# Reshaping a minibinder against a Nitrosopumilus oxidase-family protein

A tryptophan on a short helix, beside the exposed edge of a β-strand, was the landmark of this site. The target was a pyridoxamine 5'-phosphate oxidase family protein from Nitrosopumilus sp., and the binder was a 70-residue minibinder.

Target sequence: MNFKQFCENIVDAHIKKMQESLCLDMPFVIITYKKGEISMKPFLYTDGSPMDYAQQIIDNESPEMYVIASEAWMKKVTHETLDEYAKKYKWGDIIKDDSKEECLIFVGKTMDGKQKFNKIFRIIRHGTEIIFDEIKGRDNRNPDFESEKLT

Starting binder: MSKIILDDLDDFLDAPPPKIAVLKFRDGDGKIEYLILMYFSPEELEEFFKKNGIDEDSEDYKEYMEYIKK

Structure prediction before any mutation:
Amino acid sequence: MNFKQFCENIVDAHIKKMQESLCLDMPFVIITYKKGEISMKPFLYTDGSPMDYAQQIIDNESPEMYVIASEAWMKKVTHETLDEYAKKYKWGDIIKDDSKEECLIFVGKTMDGKQKFNKIFRIIRHGTEIIFDEIKGRDNRNPDFESEKLT
Amino acid sequence: MSKIILDDLDDFLDAPPPKIAVLKFRDGDGKIEYLILMYFSPEELEEFFKKNGIDEDSEDYKEYMEYIKK
Repeated sequence: MNFKQFCENIVDAHIKKMQESLCLDMPFVIITYKKGEISMKPFLYTDGSPMDYAQQIIDNESPEMYVIASEAWMKKVTHETLDEYAKKYKWGDIIKDDSKEECLIFVGKTMDGKQKFNKIFRIIRHGTEIIFDEIKGRDNRNPDFESEKLT
Repeated sequence: MSKIILDDLDDFLDAPPPKIAVLKFRDGDGKIEYLILMYFSPEELEEFFKKNGIDEDSEDYKEYMEYIKK
């Protein structure tokens, strides 16, 4: 199984199961591949980054490749309002914002670091129907993200 | 609380506390857009796991794993 197929199959499976039943309501999971074996483990974090906790699993399993699937809160803002909202939000404060949205994030890597995979979907709920709307960048590929770490 | 603008999406998972990140991206029309991303709080995560653990014997889990192997 090549890396691209591994990641795309996980995206399709995760979305399908969320749409069918919601019984895979697992906001943070890591899926690993090693020697034809695939493993899925949920993880929790308390005082570190999600990657700090996922790295413990990666170190223990030594996979050839992995995907982290993560749900998160998101809010679309303008350049003019960015600083206002970034300053107002703290751990958990976005939950009080009625205009916030849910998103689904996939991050995949090979252990040699040569291949990466990133996708983000807006989650849109209409009654019992769930629609996943991929956020894409220029040329209908993954978004061309620029990012800044908040500390 | 300081702001993080991530270079790509995988940097979001490495964001230190507080777990707020800002993604700046260019859409298909070239327009610059901003997304604030925030992890679920520990309380929100614990609520999910109290209700639903991973049941490796369930049909949903088996179907998920079979689908990945295609």

The structures, and every verdict on binding, came from computation rather than measurement. Each step altered the best design so far, called the parent.

## Step 1: p.Leu13Ala, p.Lys19Arg

These replacements presumably made the binder inferior to the parent. Binder Leu13 had packed against target Ile68 and Val107, while binder Lys19 only grazed target Trp91. Alanine may have left a hydrophobic gap, but the variant could not be placed reliably enough to tell.

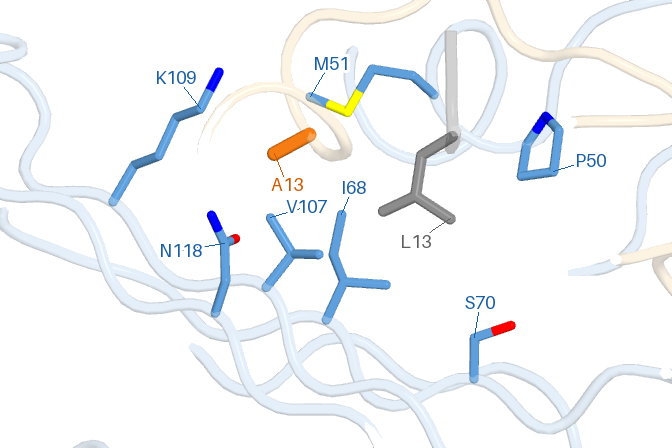
Binder p.Leu13Ala laid onto the parent's pose near target Met51, Ile68 and Val107, with the old side chain gray, the new one orange and the target's residues blue. In every panel, a dashed line is a polar contact in that particular model; the text goes by what most predictions agree on, which may be fewer bonds.

## Step 2: p.Asp10Glu, p.Asp11Glu, p.Arg26Leu, p.Tyr39Arg

By the model's reckoning, this variant bound about as well as the parent, which stayed. Binder Glu10 kept the salt bridge to target Lys109 but lost that to Lys116; position 11 remained uninvolved. Binder Leu26 removed a like-charge encounter with target Arg138 and gained a backbone hydrogen bond to it, while binder Arg39 gave up the tyrosine's packing. Gains and losses may have cancelled.

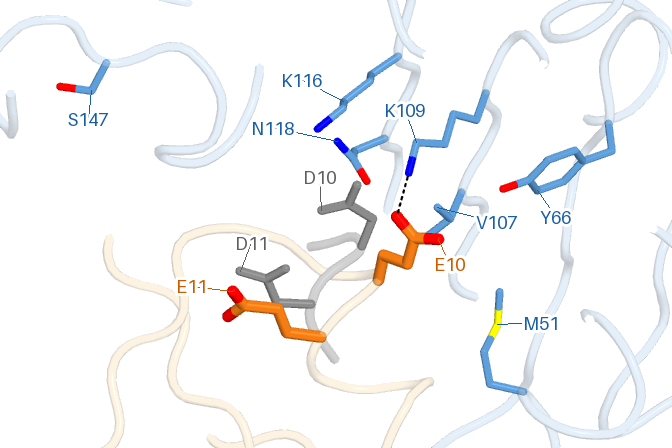
Binder p.Asp10Glu and p.Asp11Glu with target Val107, Lys109 and Lys116.

## Step 3: p.Asp14Lys

Scored against the target, p.Asp14Lys showed essentially no change in predicted affinity and was not kept. Both side chains packed on target Met51. The lysine brought a positive charge near target Lys109, apparently at little cost.

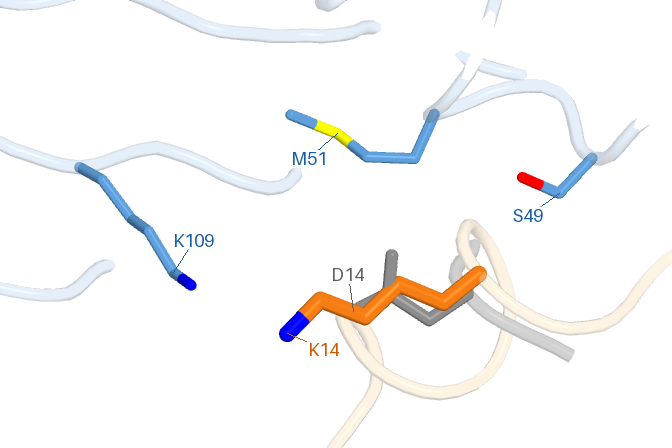
Binder p.Asp14Lys with target Ser49, Met51 and Lys109.

## Step 4: p.Ile4Val, p.Lys19Ile, p.Ile36Phe, p.Gly53Ala

This set was expected to improve binding and became the parent. Binder Phe36 retained the backbone bond to target Lys75 and packing on Val77, Leu82 and Tyr85, trading Tyr89 for Ala86. Binder Ile19 also reached target Ala86, while positions 4 and 53 made no steady contact. Better filling of this hydrophobic patch was plausible, but the pose shifted and no replacement was isolated.

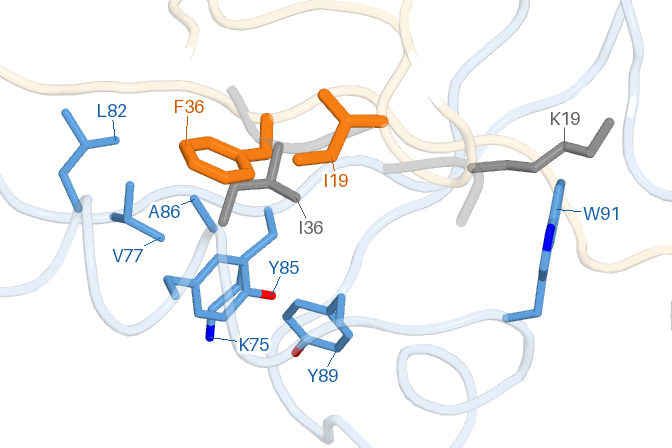
Binder p.Ile36Phe and p.Lys19Ile with target Val77, Leu82, Tyr85 and Ala86.

## Step 5: p.Leu6Met, p.Ile19Phe, p.Tyr34Phe, p.Glu46Leu

This variant should, by prediction, have bound far less tightly than the parent. Binder Leu6 and Ile19 had packed on target Ile120 and Ala86, respectively, and binder Glu46 was peripheral. Phenylalanine lacks the hydroxyl with which binder Tyr34 had hydrogen-bonded to target His79, but without a trustworthy pose the cause remained open.

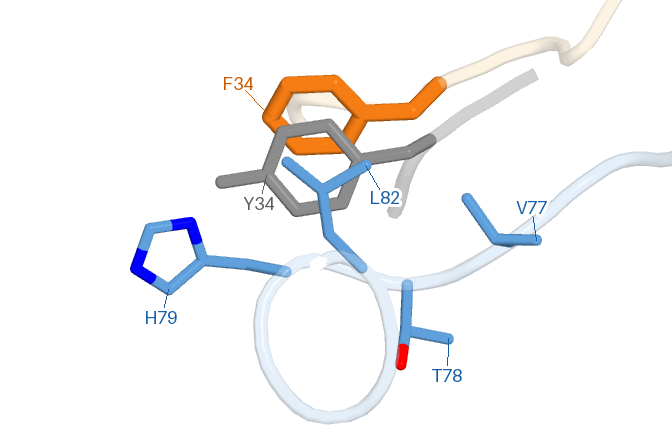
Binder p.Tyr34Phe with target Val77, His79 and Leu82.

## Step 6: p.Asp14Lys, p.Pro17Tyr, p.Pro18Gly, p.Arg26Val

Together these were a predicted gain for binding and were carried forward. In a shifted pose, binder Tyr17 packed on target Tyr45 and Trp91 and formed a backbone hydrogen bond with Gly48, helped perhaps by the amide hydrogen that proline lacks. Binder Gly18 surrendered packing but may have freed the loop. Binder Val26 gained a backbone bond to target Arg138, and binder Lys14, neutral alone earlier, packed on target Met51. The credit could not be divided.

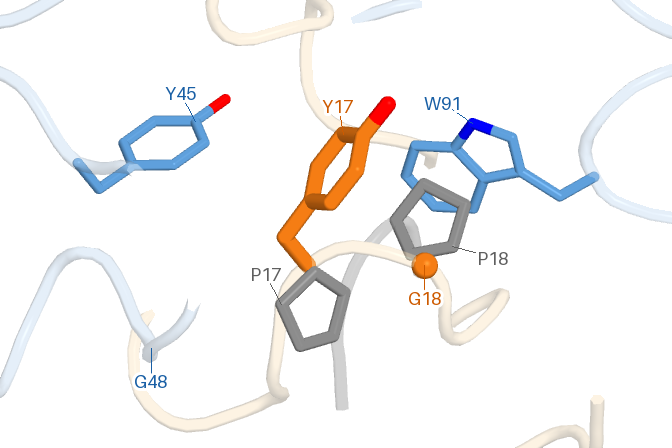
Binder p.Pro17Tyr and p.Pro18Gly, the old binder laid onto the new pose, with target Tyr45, Gly48 and Trp91.

## Step 7: p.Leu23Phe, p.Phe36Tyr

In terms of binding, this pair presumably left the design far inferior to the parent. Binder Phe23 reached target Phe145, and binder Tyr36 hydrogen-bonded to the backbone of target Leu82 and Ala86. However, binder Ile20 lost its packing on target Lys90 and Trp91. Accommodating a hydroxyl in the hydrophobic patch may have cost more than its bonds returned.

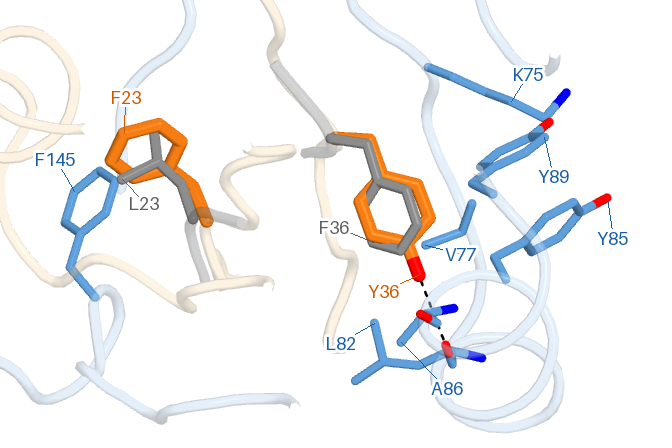
Binder p.Phe36Tyr and p.Leu23Phe with target Leu82, Ala86 and Phe145.

## Step 8: p.Glu63Phe

The model rated the p.Glu63Phe variant a weaker binder than the parent. Binder Glu63 had formed a salt bridge with target Lys17, despite nearby Glu20. The phenylalanine merely packed on target Lys16, suggesting that charge pairing mattered more here than nonpolar surface.

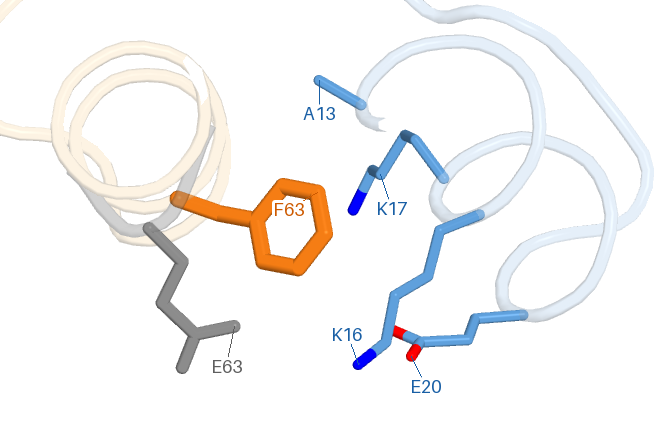
Binder p.Glu63Phe with target Lys16, Lys17 and Glu20.

## Step 9: p.Leu13Phe, p.Tyr34Thr, p.Tyr39Trp, p.Phe40Leu

Scored against the target, this variant showed a large loss in predicted affinity. Binder Thr34 kept its backbone bond to target Val77 but no longer reached His79 or Leu82. Binder Phe13 lost its backbone bond to target Met51, and binder Leu40 its bond to target Tyr45. Binder Trp39 traded target Tyr45 and Trp91 for Met51 and Ser70. The pose moved, and any of these changes could have contributed.

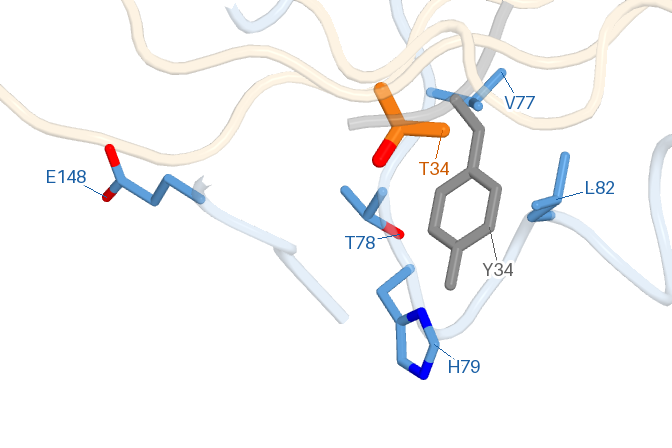
Binder p.Tyr34Thr with target Val77, His79 and Leu82.

## Step 10: p.Tyr34Phe, p.Leu45Gly

These replacements were expected to weaken binding greatly. Binder Phe34 kept the packing but lost the hydrogen bond to target His79. Binder Leu45 had nestled among target Pro27, Phe28, Leu44 and Tyr45; glycine largely vacated that space and may also have destabilized its own helix.

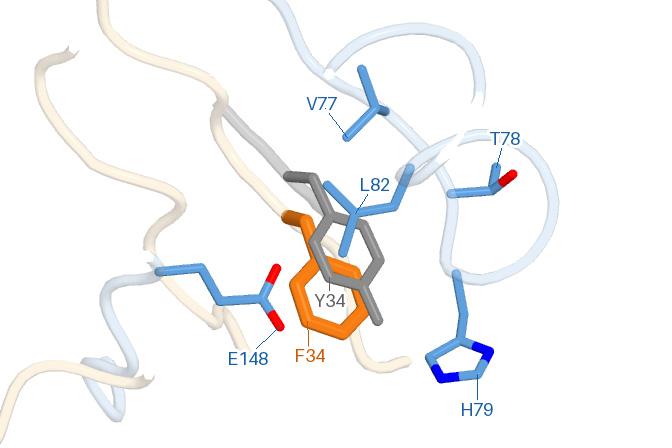
Binder p.Tyr34Phe with target Val77, His79 and Leu82.

## Step 11: p.Leu9Pro

The p.Leu9Pro variant should have bound much less tightly than the parent, according to the model. Binder Leu9 had packed on target Ile105, Asn118 and Ile120. In a shifted pose, the proline lay instead near target Val107, Lys109 and Lys116, probably forfeiting a hydrophobic anchor.

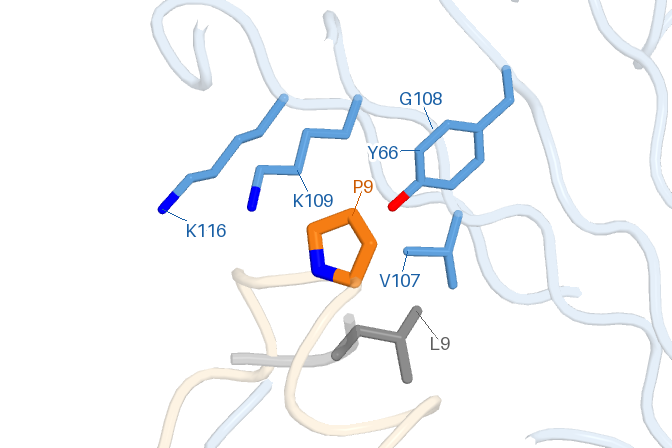
Binder p.Leu9Pro, the old binder laid onto the new pose, with target Val107, Lys109 and Lys116.

## Step 12: p.Ile5Tyr, p.Lys70Gln

This pair was a predicted loss for binding. Binder Tyr5 gained hydrogen bonds to target Glu148 but lost the isoleucine's packing on Leu150, and position 70 stayed marginal. Binder Lys3 lost its bonds to the backbone of target Ala86 and Tyr89, so the bulkier ring may have displaced the binder's first strand.

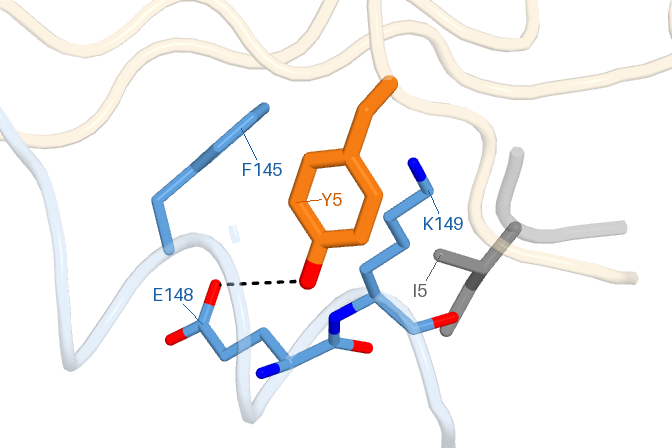
Binder p.Ile5Tyr, the old binder laid onto the new pose, with target Phe145, Glu148 and Lys149.

## Step 13: p.Tyr39Pro

For binding the target, p.Tyr39Pro presumably made the design superior to the parent, which it succeeded. Binder Tyr39 had packed on target Phe28, Tyr45, Pro50 and Trp91, which proline only brushed. The contacts did not explain the gain, though proline may have stiffened the end of its strand.

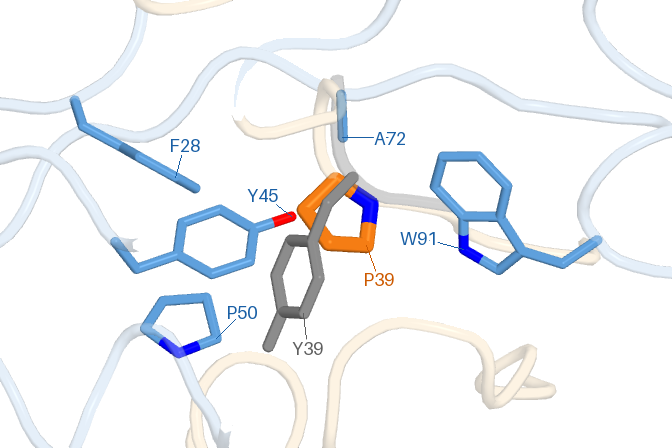
Binder p.Tyr39Pro with target Phe28, Tyr45, Pro50 and Trp91.

## Step 14: p.Met1Gln, p.Leu9Met, p.Leu37Ile, p.Tyr64Phe

By the model's reckoning, this was a far weaker binder than the parent. Binder Phe64 lost the hydrogen bond to target His14, and binder Gln1 let go of the target's tail. Binder Met9 and Ile37 both lost contact with target Ile120. The damage may have been cumulative.

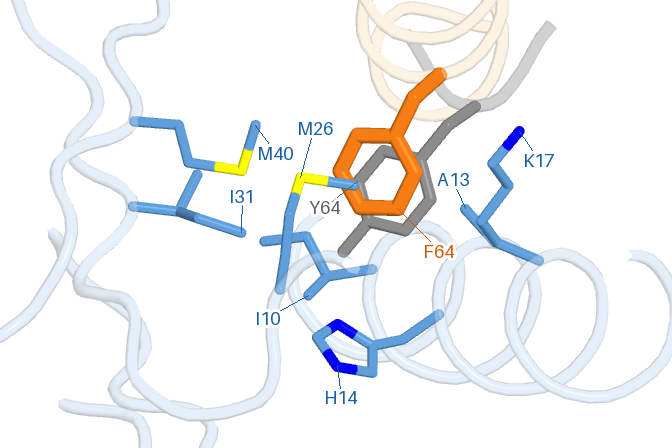
Binder p.Tyr64Phe with target Ala13, His14, Lys17 and Met40.

## Step 15: p.Lys24Met, p.Tyr67Arg

Against the target, this variant showed no clear change in predicted affinity, and the parent stayed. Binder Arg67 gained a salt bridge to target Glu20 but sat near the like charge of Lys16, perhaps an even trade. Binder position 24 made only glancing contact with either side chain.

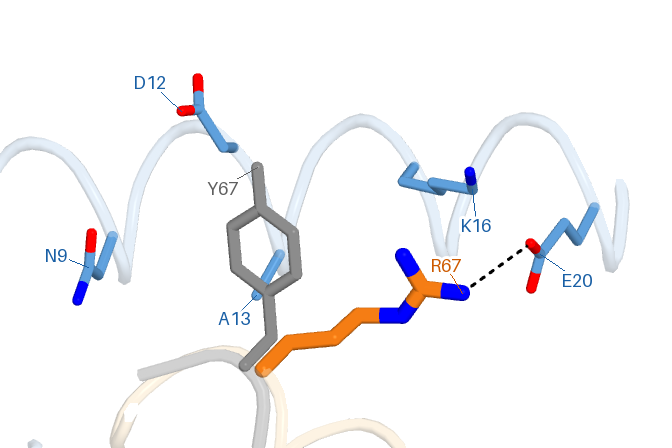
Binder p.Tyr67Arg with target Ala13, Lys16 and Glu20.

## Step 16: p.Phe40Trp, p.Glu63Asp

These replacements were expected to improve binding and were kept. Binder Asp63 preserved the salt bridge to target Lys17 without the repulsive approach to Glu20, a plausible benefit of its shorter reach. Binder Trp40 retained target Pro27, Glu71 and the backbone bond to Tyr45, but lost Ala72 and Trp73. Neither was tested alone.

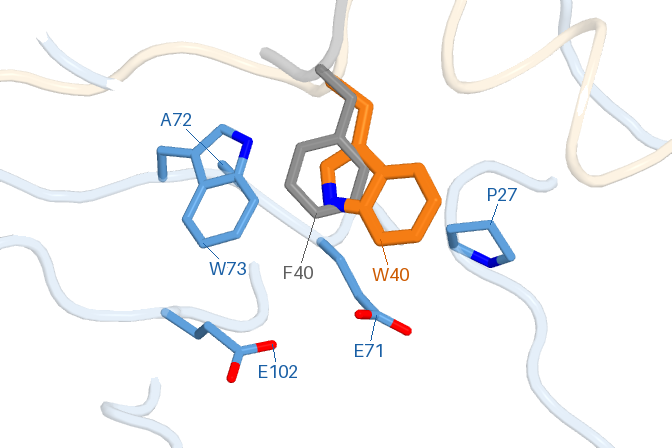
Binder p.Phe40Trp with target Pro27, Glu71, Ala72 and Trp73.

## The final design

The best design combined the replacements of steps 4, 6, 13 and 16. It was predicted to bind far better than the start, with a confidently modelled interface.

Final binder: MSKVILDDLDDFLKAPYGIIAVLKFVDGDGKIEYLFLMPWSPEELEEFFKKNAIDEDSEDYKDYMEYIKK

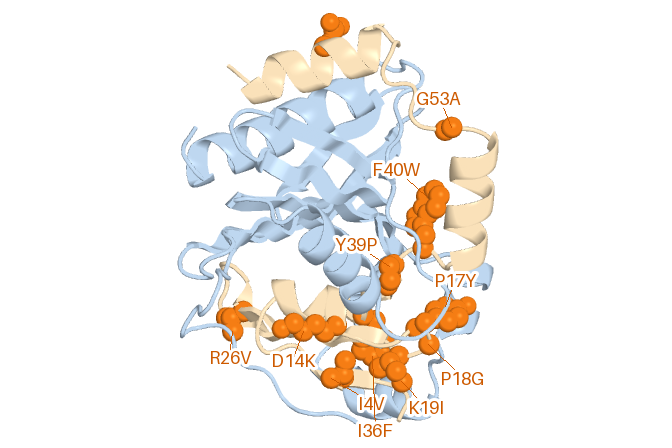
The final complex, target pale blue and binder pale orange, with side chains differing from the start as orange spheres.

## What the predictions favored

The modelled interface rested on backbone pairing of binder residues 34, 36 and 38 with target Val77, Lys75 and Trp73. Around it, the predictions favored leucines at binder positions 9, 13 and 45 on hydrophobic patches, phenylalanine at 36, tyrosine at 17 beside target Trp91, proline at 39 and an aromatic ring at 40. They also favored tyrosines at binder 34 and 64, within hydrogen-bonding reach of target His79 and His14, and an acid at binder 63 facing target Lys17.

The clearest things to avoid were proline at binder 9 and phenylalanine in place of the acid at 63. Shrinking the leucine anchors, removing the hydroxyls at 34 and 64, or placing tyrosine at 5 or 36 was also disfavored, though only in combination with other replacements.